The target was the C-terminal domain of an archaeal protein annotated as a TrmB transcription regulator, and the binder was a 94-residue minibinder.

Target sequence: MVELFPTICGKNLNKQKKSIPDDYTDKNLVVITAFQRWHQELVDNMISNLEQLNVNDTHYIIEVPVVSQLSLLRRMRLDAIMRVGIRDYTIRERTVTVYTDKEEFKQKLGIKNEEEIHWFIVNTPTKSILARGSGVMSIDEITQFIS

Starting binder sequence: MKKTVIIEDDDGNTYEVTIEDKDDEGKVTAYFKATDKNGKISTESITGKIKSPNPLVSEKLKEWADNIDDTDDDSALKEFLYDFAEKVEDVEEQ

Here is the predicted structure of the unmutated complex.
């Protein structure tokens, strides 16, 4: 079954607007969605695993904190909190925050819970979801995928 | 003294900051207002402990932020003040 990745819009921590997957054209894309503050460690572990296997050479890798709708001033306050916690420009660039109705977001992507991180590997020319899952991909799982 | 700066961004959102330093205790209050492109309004006020003699609002916000310790529980406030000062600086007359 061919499943398409929907267009998701957000802003990265360098204050740049991003349209996912449309702004990621030269390489395929790994999208890692997170719903809880404690998910950050899981996202970091997954990206570390991906980078150990040089997946970042062949794929864009982005992390997407999914946050409830907030007023503009409250978004600025939360953005500031996240920027204090993430000072590295490259990490800020790949972190695309989405302020949305979480139930609508989950329905669009077929995400069943907010207890886990959920990841998607996207063929960017077609927007096809090549693979998806939850939790941290192990080295073995990544090896099987990229082989 | 009361100074107000209004900013409009490329997305059609409007931001407003008003600084009042009428507090005899050397405190400054900043009132922030934002109106999104759909007309939804949000407001917030923040009271700081340091007055600035600088006439420019952007510089008042930066000086306030400069005096917040990076290791303080208020480091997110420091970042917010710098971010807002940047918006003000883009439109403020010298």
């Amino acid at each position: 079954m061919v499943e398409l990745f929907p267009t998701i819009c957000g802003k990265n921590l360098n204050k740049q607007k991003k349209s996912i997957p449309d702004d990621y054209t030269d390489k395929n894309l790994v999208v890692i969605t997170a719903f809880q503050r404690w998910h950050q460690e899981l996202v970091d572990n997954m990206i570390s695993n991906l980078e150990q296997l040089n997946v970042n050479d062949t794929h864009y890798i982005i992390e997407v904190p999914v946050v409830s709708q907030l007023s503009l001033l409250r978004r600025m306050r939360l953005d500031a909190i996240m920027r204090v916690g993430i000072r590295d420009y490259t990490i800020r660039e790949r972190t695309v925050t989405v302020y949305t109705d979480k139930e609508e977001f989950k329905q669009k992507l077929g995400i069943k819970n907010e207890e886990e991180i959920h990841w998607f590997i996207v063929n960017t020319p077609t927007k096809s979801i090549l693979a998806r899952g939850s939790g941290v991909m192990s080295i073995d799982e990544i090896t099987q995928f990229i082989s | 003294m009361k100074k107000t700066v209004i900013i409009e961004d490329d997305d059609g959102n409007t931001y407003e900051v008003t600084i009042e330093d009428k507090d005899d205790e050397g405190k400054v209050t900043a009132y922030f207002k934002a109106t999104d492109k759909n007309g939804k309004i949000s407001t917030e006020s923040i009271t700081g402990k340091i007055k600035s003699p600088n006439p420019l609002v952007s510089e008042k916000l930066k000086e306030w932020a400069d005096n917040i310790d990076d290791t303080d529980d208020d480091s997110a406030l420091k970042e917010f003040l710098y971010d807002f000062a940047e918006k003000v600086e883009d439109v403020e007359e010298q």

The site centered on a helical stretch of the target displaying the nonpolar Leu72, Leu73, Met76, Ala80, Ile81 and Val84. Positive charge flanked it, from helical Arg77 and Arg83, loop residue Arg87, and Lys15 and Lys17 on strands. The starting binder laid its sheet over the leucines and its second helix along the rest of the patch, with acidic side chains facing the positive ones.

Nothing here was measured: every structure and outcome is a computed prediction. Each step was made on the working design, the best so far, and compared with it.

## Step 1: Lys33

The first change was binder Lys33 to Ser, and the predicted call was little effect on binding. Lysine, on the third strand, only grazed target Leu73, and serine did the same. The long, charged side chain apparently contributed little to the interface. The starting binder remained the working design.

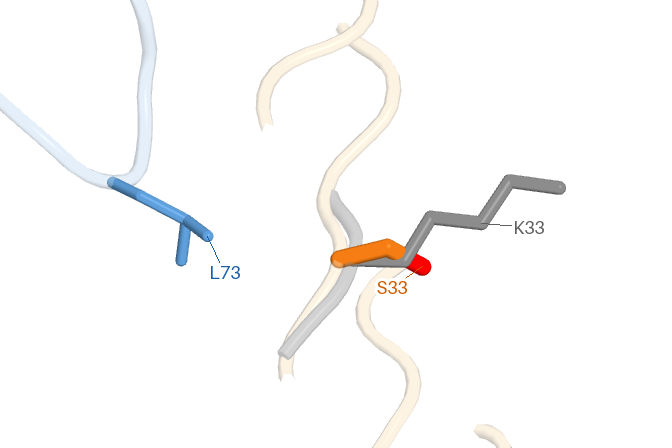
Lys33 to Ser near target Leu73, with the old side chain in gray, the new one in orange and target residues in blue. These views use one predicted model apiece and draw its polar contacts as dashes; the discussion ignores those that don't recur across predictions.

## Step 2: Ser42

For Ser42 to Ile, predicted affinity was far lower. Serine, on the binder's fourth strand, had rested against target Leu73, whereas the variant could not be placed reliably on the target. Isoleucine might seem a natural partner for leucine, but its branched bulk probably needed more room than was available, and it also lacks serine's hydroxyl. Ser42 stayed.

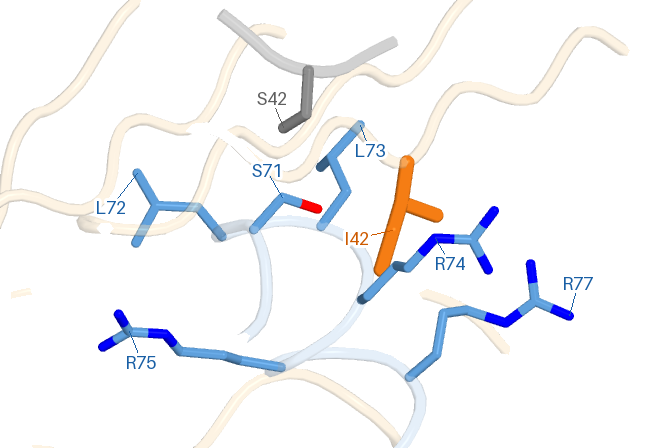
Ser42 to Ile, laid onto the earlier pose, beside target Ser71 through Arg75 and Arg77.

## Step 3: Ala34

Modeling suggested that, upon changing Ala34 to Phe, the binder lost much of its affinity. Alanine's methyl group, on the third strand, had touched target Leu72 and Leu73. With phenylalanine, no trustworthy complex emerged. The leucines likely sat so close to the sheet that a ring could not fit between them and the binder. The change was dropped.

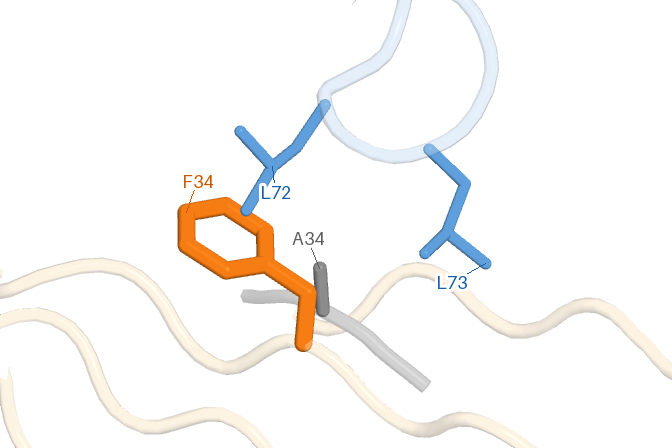
Ala34 to Phe next to target Leu72 and Leu73.

## Step 4: Leu56 and Glu79

Binding-wise, the variant combining Leu56 to Ala and Glu79 to Gln was predicted to be impaired. Binder position 56, in a loop, made no lasting target contact in either form. On the second helix, Glu79 had formed salt bridges with target Arg83 and Arg87. Neutral glutamine still lay against Ala80 and Arg83 but lost that pairing, while binder Asp83 picked up a bridge to Arg83. The missing charge was a plausible cause, although an effect of Ala56 on the fold could not be excluded. Neither change was kept.

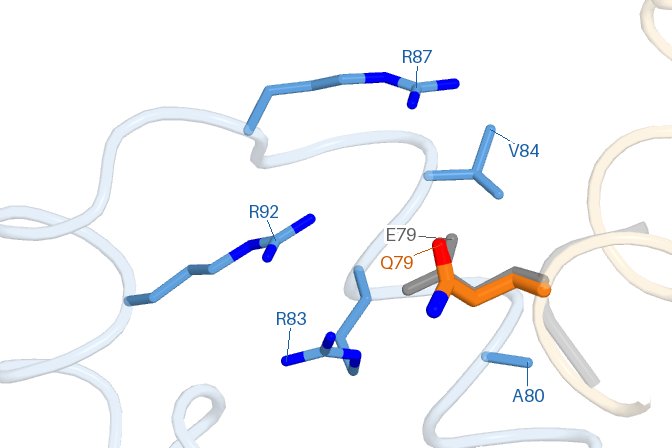
Glu79 to Gln among target Ala80, Arg83, Val84, Arg87 and Arg92.

## Step 5: Phe80

Next came Phe80 to Glu, with a predicted call of greatly reduced binding. The ring had extended from the binder's second helix onto target Met76 and Arg77, and the variant had no dependable binding mode. Despite the arginine nearby, this spot seemed to need a broad surface to cover nonpolar atoms, among which a carboxylate is costly to bury. The working design stood.

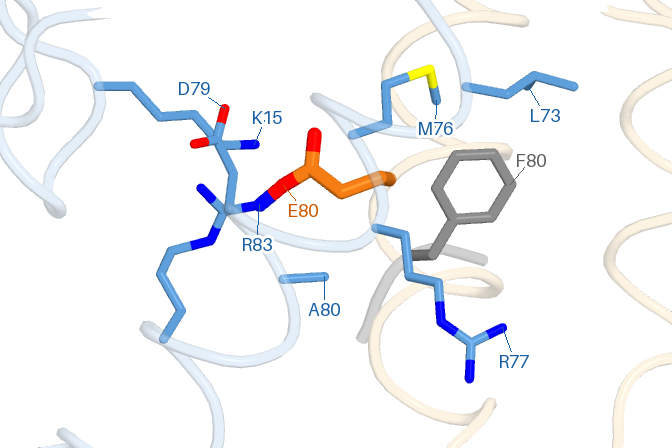
Phe80 to Glu, with target Leu73, Met76, Arg77 and Ala80 among the surrounding residues.

## Step 6: Asn13 and Ala34

With Asn13 to Lys and Ala34 to Trp together, computed affinity was far lower. Asn13, on the binder's second strand, had touched target Leu72, but lysine found no stable partner. Tryptophan met target Ser71 instead of the leucines, and the whole binder shifted.

Binder Asp10 now reached target Lys11 and Lys17, and binder Tyr15 hydrogen-bonded to the Leu72 backbone. However, binder Asp11 lost Lys17, Tyr15 lost Met76, and Asp36 lost Leu72. Crowding at position 34 would fit step 3, though the lysine may have contributed. Both changes were discarded.

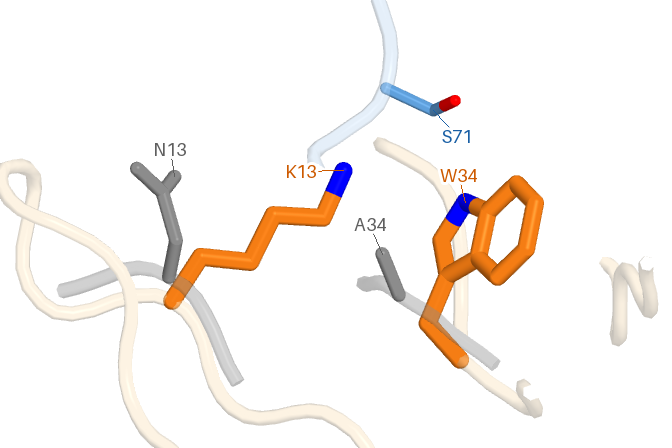
Ala34 to Trp and Asn13 to Lys near target Ser71, with the old binder laid onto the new pose.

## Step 7: Asn13 and Ser42

Modeling suggested that, with Asn13 to Ile and Ser42 to Leu, affinity fell sharply. The original polar residues had touched target Leu72 and Leu73, respectively, and the more hydrophobic variant could not be positioned with confidence. Leu42 may have met the same shortage of space proposed for Ile42, but the effect of Ile13 could not be separated. Neither was retained.

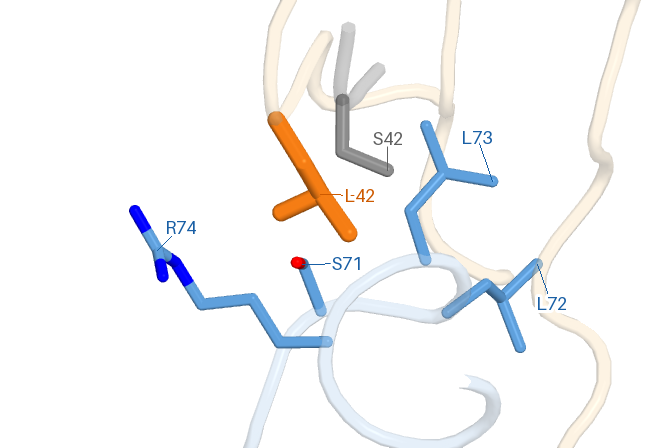
Ser42 to Leu, laid onto the earlier pose, beside target Ser71, Leu72, Leu73 and Arg74.

## Step 8: Phe80

In predicted binding, the Phe80 to Tyr variant was improved. Tyrosine preserved the ring's contacts with target Met76 and Arg77. Nearby, binder Phe84 gained contact with target Leu73, while binder Glu44 stopped lying against Arg77 but kept its salt bridge.

A ring with a polar tip may suit this boundary between methionine and arginine. No new hydrogen bond appeared, however, so the contacts only partly explained the gain. Tyr80 entered the working design.

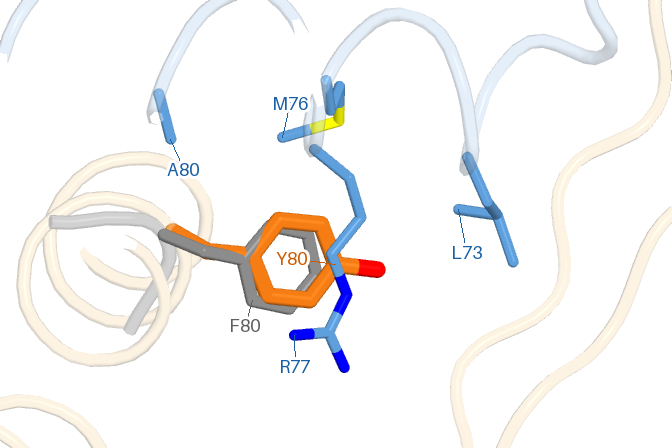
Phe80 to Tyr against target Leu73, Met76, Arg77 and Ala80.

## Step 9: Glu79 and Tyr80

This step paired Glu79 to Gln with Tyr80 to Phe, and the predicted call was much weaker binding. Glutamine touched target Ala80 and Val84 but gave up the salt bridge to Arg83. Phenylalanine still covered Met76 and Arg77, while binder Phe84 lost target Leu73. Undoing step 8 presumably cost something, and removing the charge likely added to it, consistent with step 4. Glu79 and Tyr80 stayed.

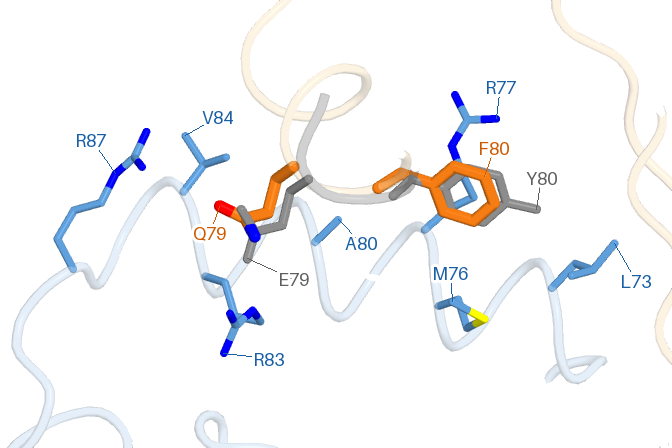
Glu79 to Gln and Tyr80 to Phe, facing target residues including Met76, Arg77, Ala80, Arg83 and Val84.

## Step 10: Ser42 and Ile46

For Ser42 to Phe with Ile46 to Glu, expected affinity was far lower. On the binder's fourth strand, Ser42 had met target Leu73 and Ile46 had only brushed Arg77. The variant yielded no credible pose, so there was no sign of Glu46 pairing with that arginine. Bulk at position 42 was again a suspect, though Glu46 was never tried alone. The pair was set aside.

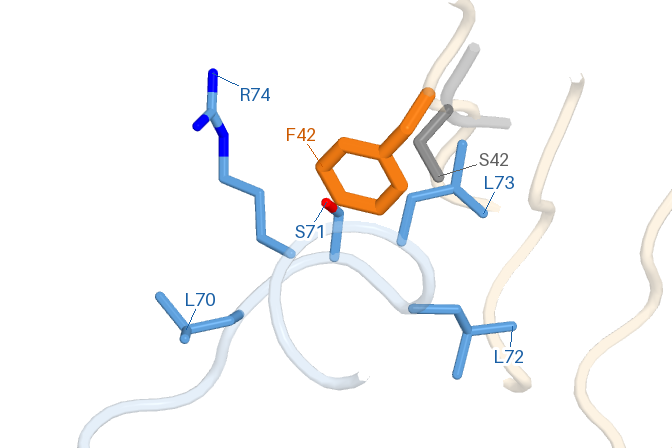
Ser42 to Phe, laid onto the earlier pose, beside target Leu70 through Arg74.

## Step 11: Asn13 and Phe84

Modeling suggested that, upon changing Asn13 to His and Phe84 to Arg, the binder lost a great deal of affinity. Asn13 had touched target Leu72, and Phe84, on the second helix, had covered Leu73 and Met76. The variant's placement was uncertain. Arginine would bring positive charge to a greasy patch on an already positive site, a likely penalty, though histidine may have shared the blame. Neither change was carried forward.

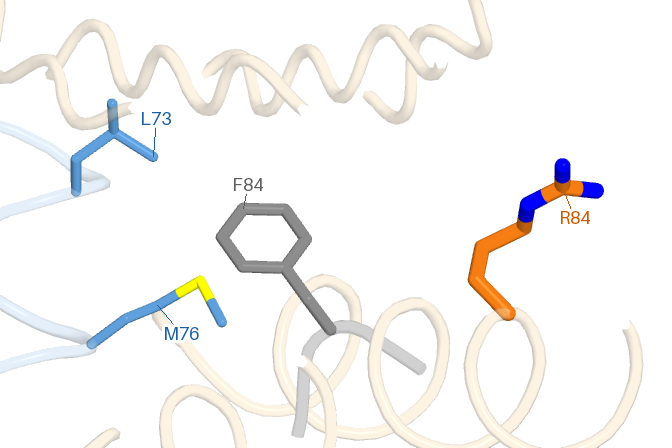
Phe84 to Arg, laid onto the earlier pose, near target Leu73 and Met76.

## Step 12: Ala34

Binding-wise, the Ala34 to Glu variant was predicted to be severely impaired. Where alanine had nestled against target Leu72 and Leu73, glutamate left the complex without a reliable arrangement. It added both size and charge beside nonpolar residues. Together with the aromatic variants, this suggested that position 34 had room for little beyond a methyl group. Ala34 remained.

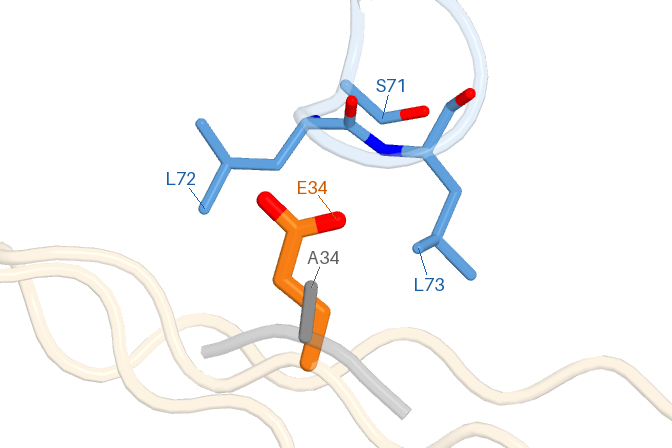
Ala34 to Glu, laid onto the earlier pose, near target Ser71, Leu72 and Leu73.

## Step 13: Ser75 and Phe84

Ser75 to Ala and Phe84 to Met were tried together, and the predicted call was enhanced binding. Both lay on the binder's second helix. Alanine kept serine's contact with target Val84, and methionine kept Met76 while releasing Leu73. Elsewhere, binder loop residue Asp70 gained a salt bridge to target Arg87.

Alanine favors helices and matches a nonpolar neighbor, while flexible methionine can adapt to a surface that a rigid ring cannot. Either could have helped, and neither was isolated. Both joined the working design.

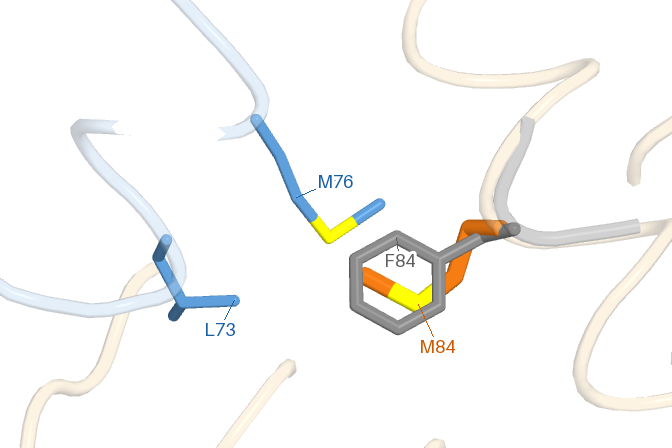
Phe84 to Met beside target Leu73 and Met76.

## Step 14: Tyr15 and Lys33

With Tyr15 to Phe and Lys33 to Leu, modeled affinity was lower. Tyr15, on the binder's second strand, had rested on target Leu72, and phenylalanine reached Leu73 as well. Leu33, like lysine, only skimmed Leu73. The contacts did not explain the decline, but they showed that more nonpolar contact need not mean a better prediction. Both changes were dropped.

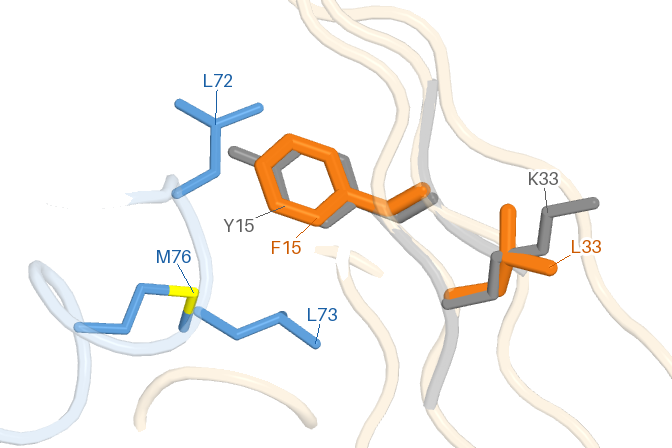
Tyr15 to Phe and Lys33 to Leu near target Leu72, Leu73 and Met76.

## Step 15: Lys40

Modeling suggested that, upon changing Lys40 to Arg, the binder roughly retained its affinity. Neither side chain, on the fourth strand, engaged the target consistently. Exchanging one positive residue for another outside the contact surface probably altered little, and the working design kept Lys40.

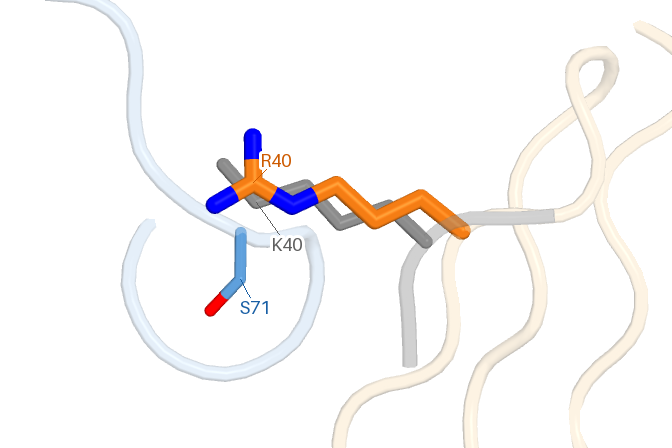
Lys40 to Arg, shown with target Ser71.

## Step 16: Tyr80 and Glu86

In predicted binding, the variant with Tyr80 to Phe and Glu86 to Arg was impaired. Phenylalanine kept target Met76 and Arg77. Glu86, on the binder's second helix, had bridged to target Lys15, whereas arginine put positive charge near Lys15 and Arg83. Binder Glu44 settled against Arg77 again, but Ser42 lost Leu73 and Asp70 lost Arg87. Repulsion and the missing tyrosine hydroxyl may both have mattered. Neither change was adopted.

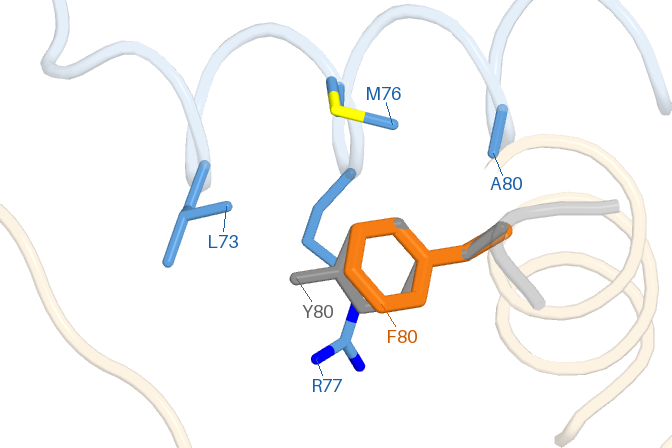
Tyr80 to Phe among target Leu73, Met76, Arg77 and Ala80.

## Step 17: Glu44

For Glu44 to Tyr, the predicted call was reduced binding. Glutamate, on the binder's fourth strand, had formed a salt bridge with target Arg77, and tyrosine merely lay against that arginine. Binder Tyr15 gained target Leu73 while binder Phe32 lost it. The ring's contact apparently could not replace the charge pair, so Glu44 stayed.

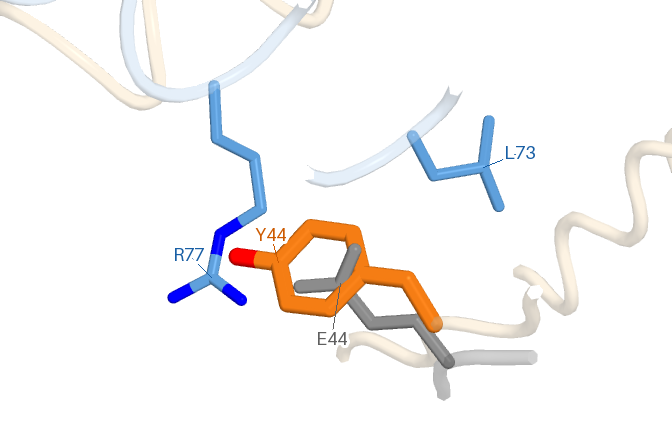
Glu44 to Tyr next to target Leu73 and Arg77.

## The final design

The best design overall came from step 13 and carried Ser75 to Ala, Phe80 to Tyr and Phe84 to Met. It was predicted to bind far better than the starting binder, with a confidently modeled interface.

Final binder sequence: MKKTVIIEDDDGNTYEVTIEDKDDEGKVTAYFKATDKNGKISTESITGKIKSPNPLVSEKLKEWADNIDDTDDDAALKEYLYDMAEKVEDVEEQ

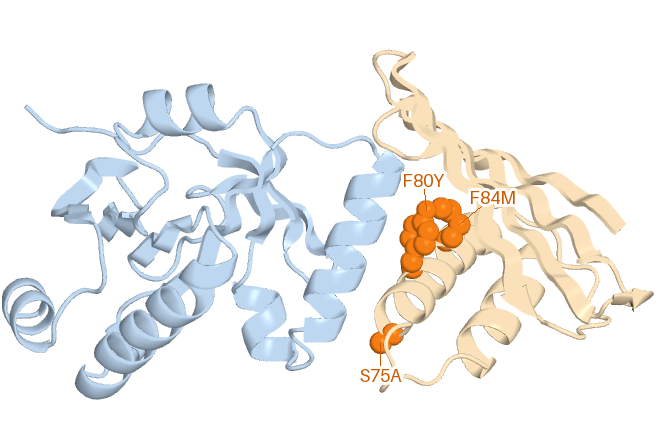
The final complex, with the target in pale blue, the binder in pale orange and side chains that differ from the start as orange spheres.

The predictions favored small residues where the binder's sheet met target Leu72 and Leu73. Binder Ala34 and Ser42 held this spot, with Ser42 hydrogen-bonding to the Leu73 backbone in the final model, and Asn13, Tyr15, Phe32 and Asp36 surrounded them. Along the binder's helix, the predictions favored Tyr80 over target Met76 and Arg77. They also favored, as a pair, nonpolar Ala75 against target Val84 and Met84 against target Met76.

Around that center, the preferred designs kept acidic binder residues facing the target's positive ones: Asp11 with Lys17, Glu44 with Arg77, Asp70 with Arg87, Glu79 with Arg83, and Asp83 and Glu86 with Lys15. Binder positions 33 and 40 tolerated serine and arginine, respectively, without predicted benefit. The predictions argued against bulk at binder positions 34 and 42 and against charge at 34 or 80. Removing the acid at 44 was also disfavored, as were, on evidence from paired changes only, removing it at 79 and placing arginine at 84 or 86.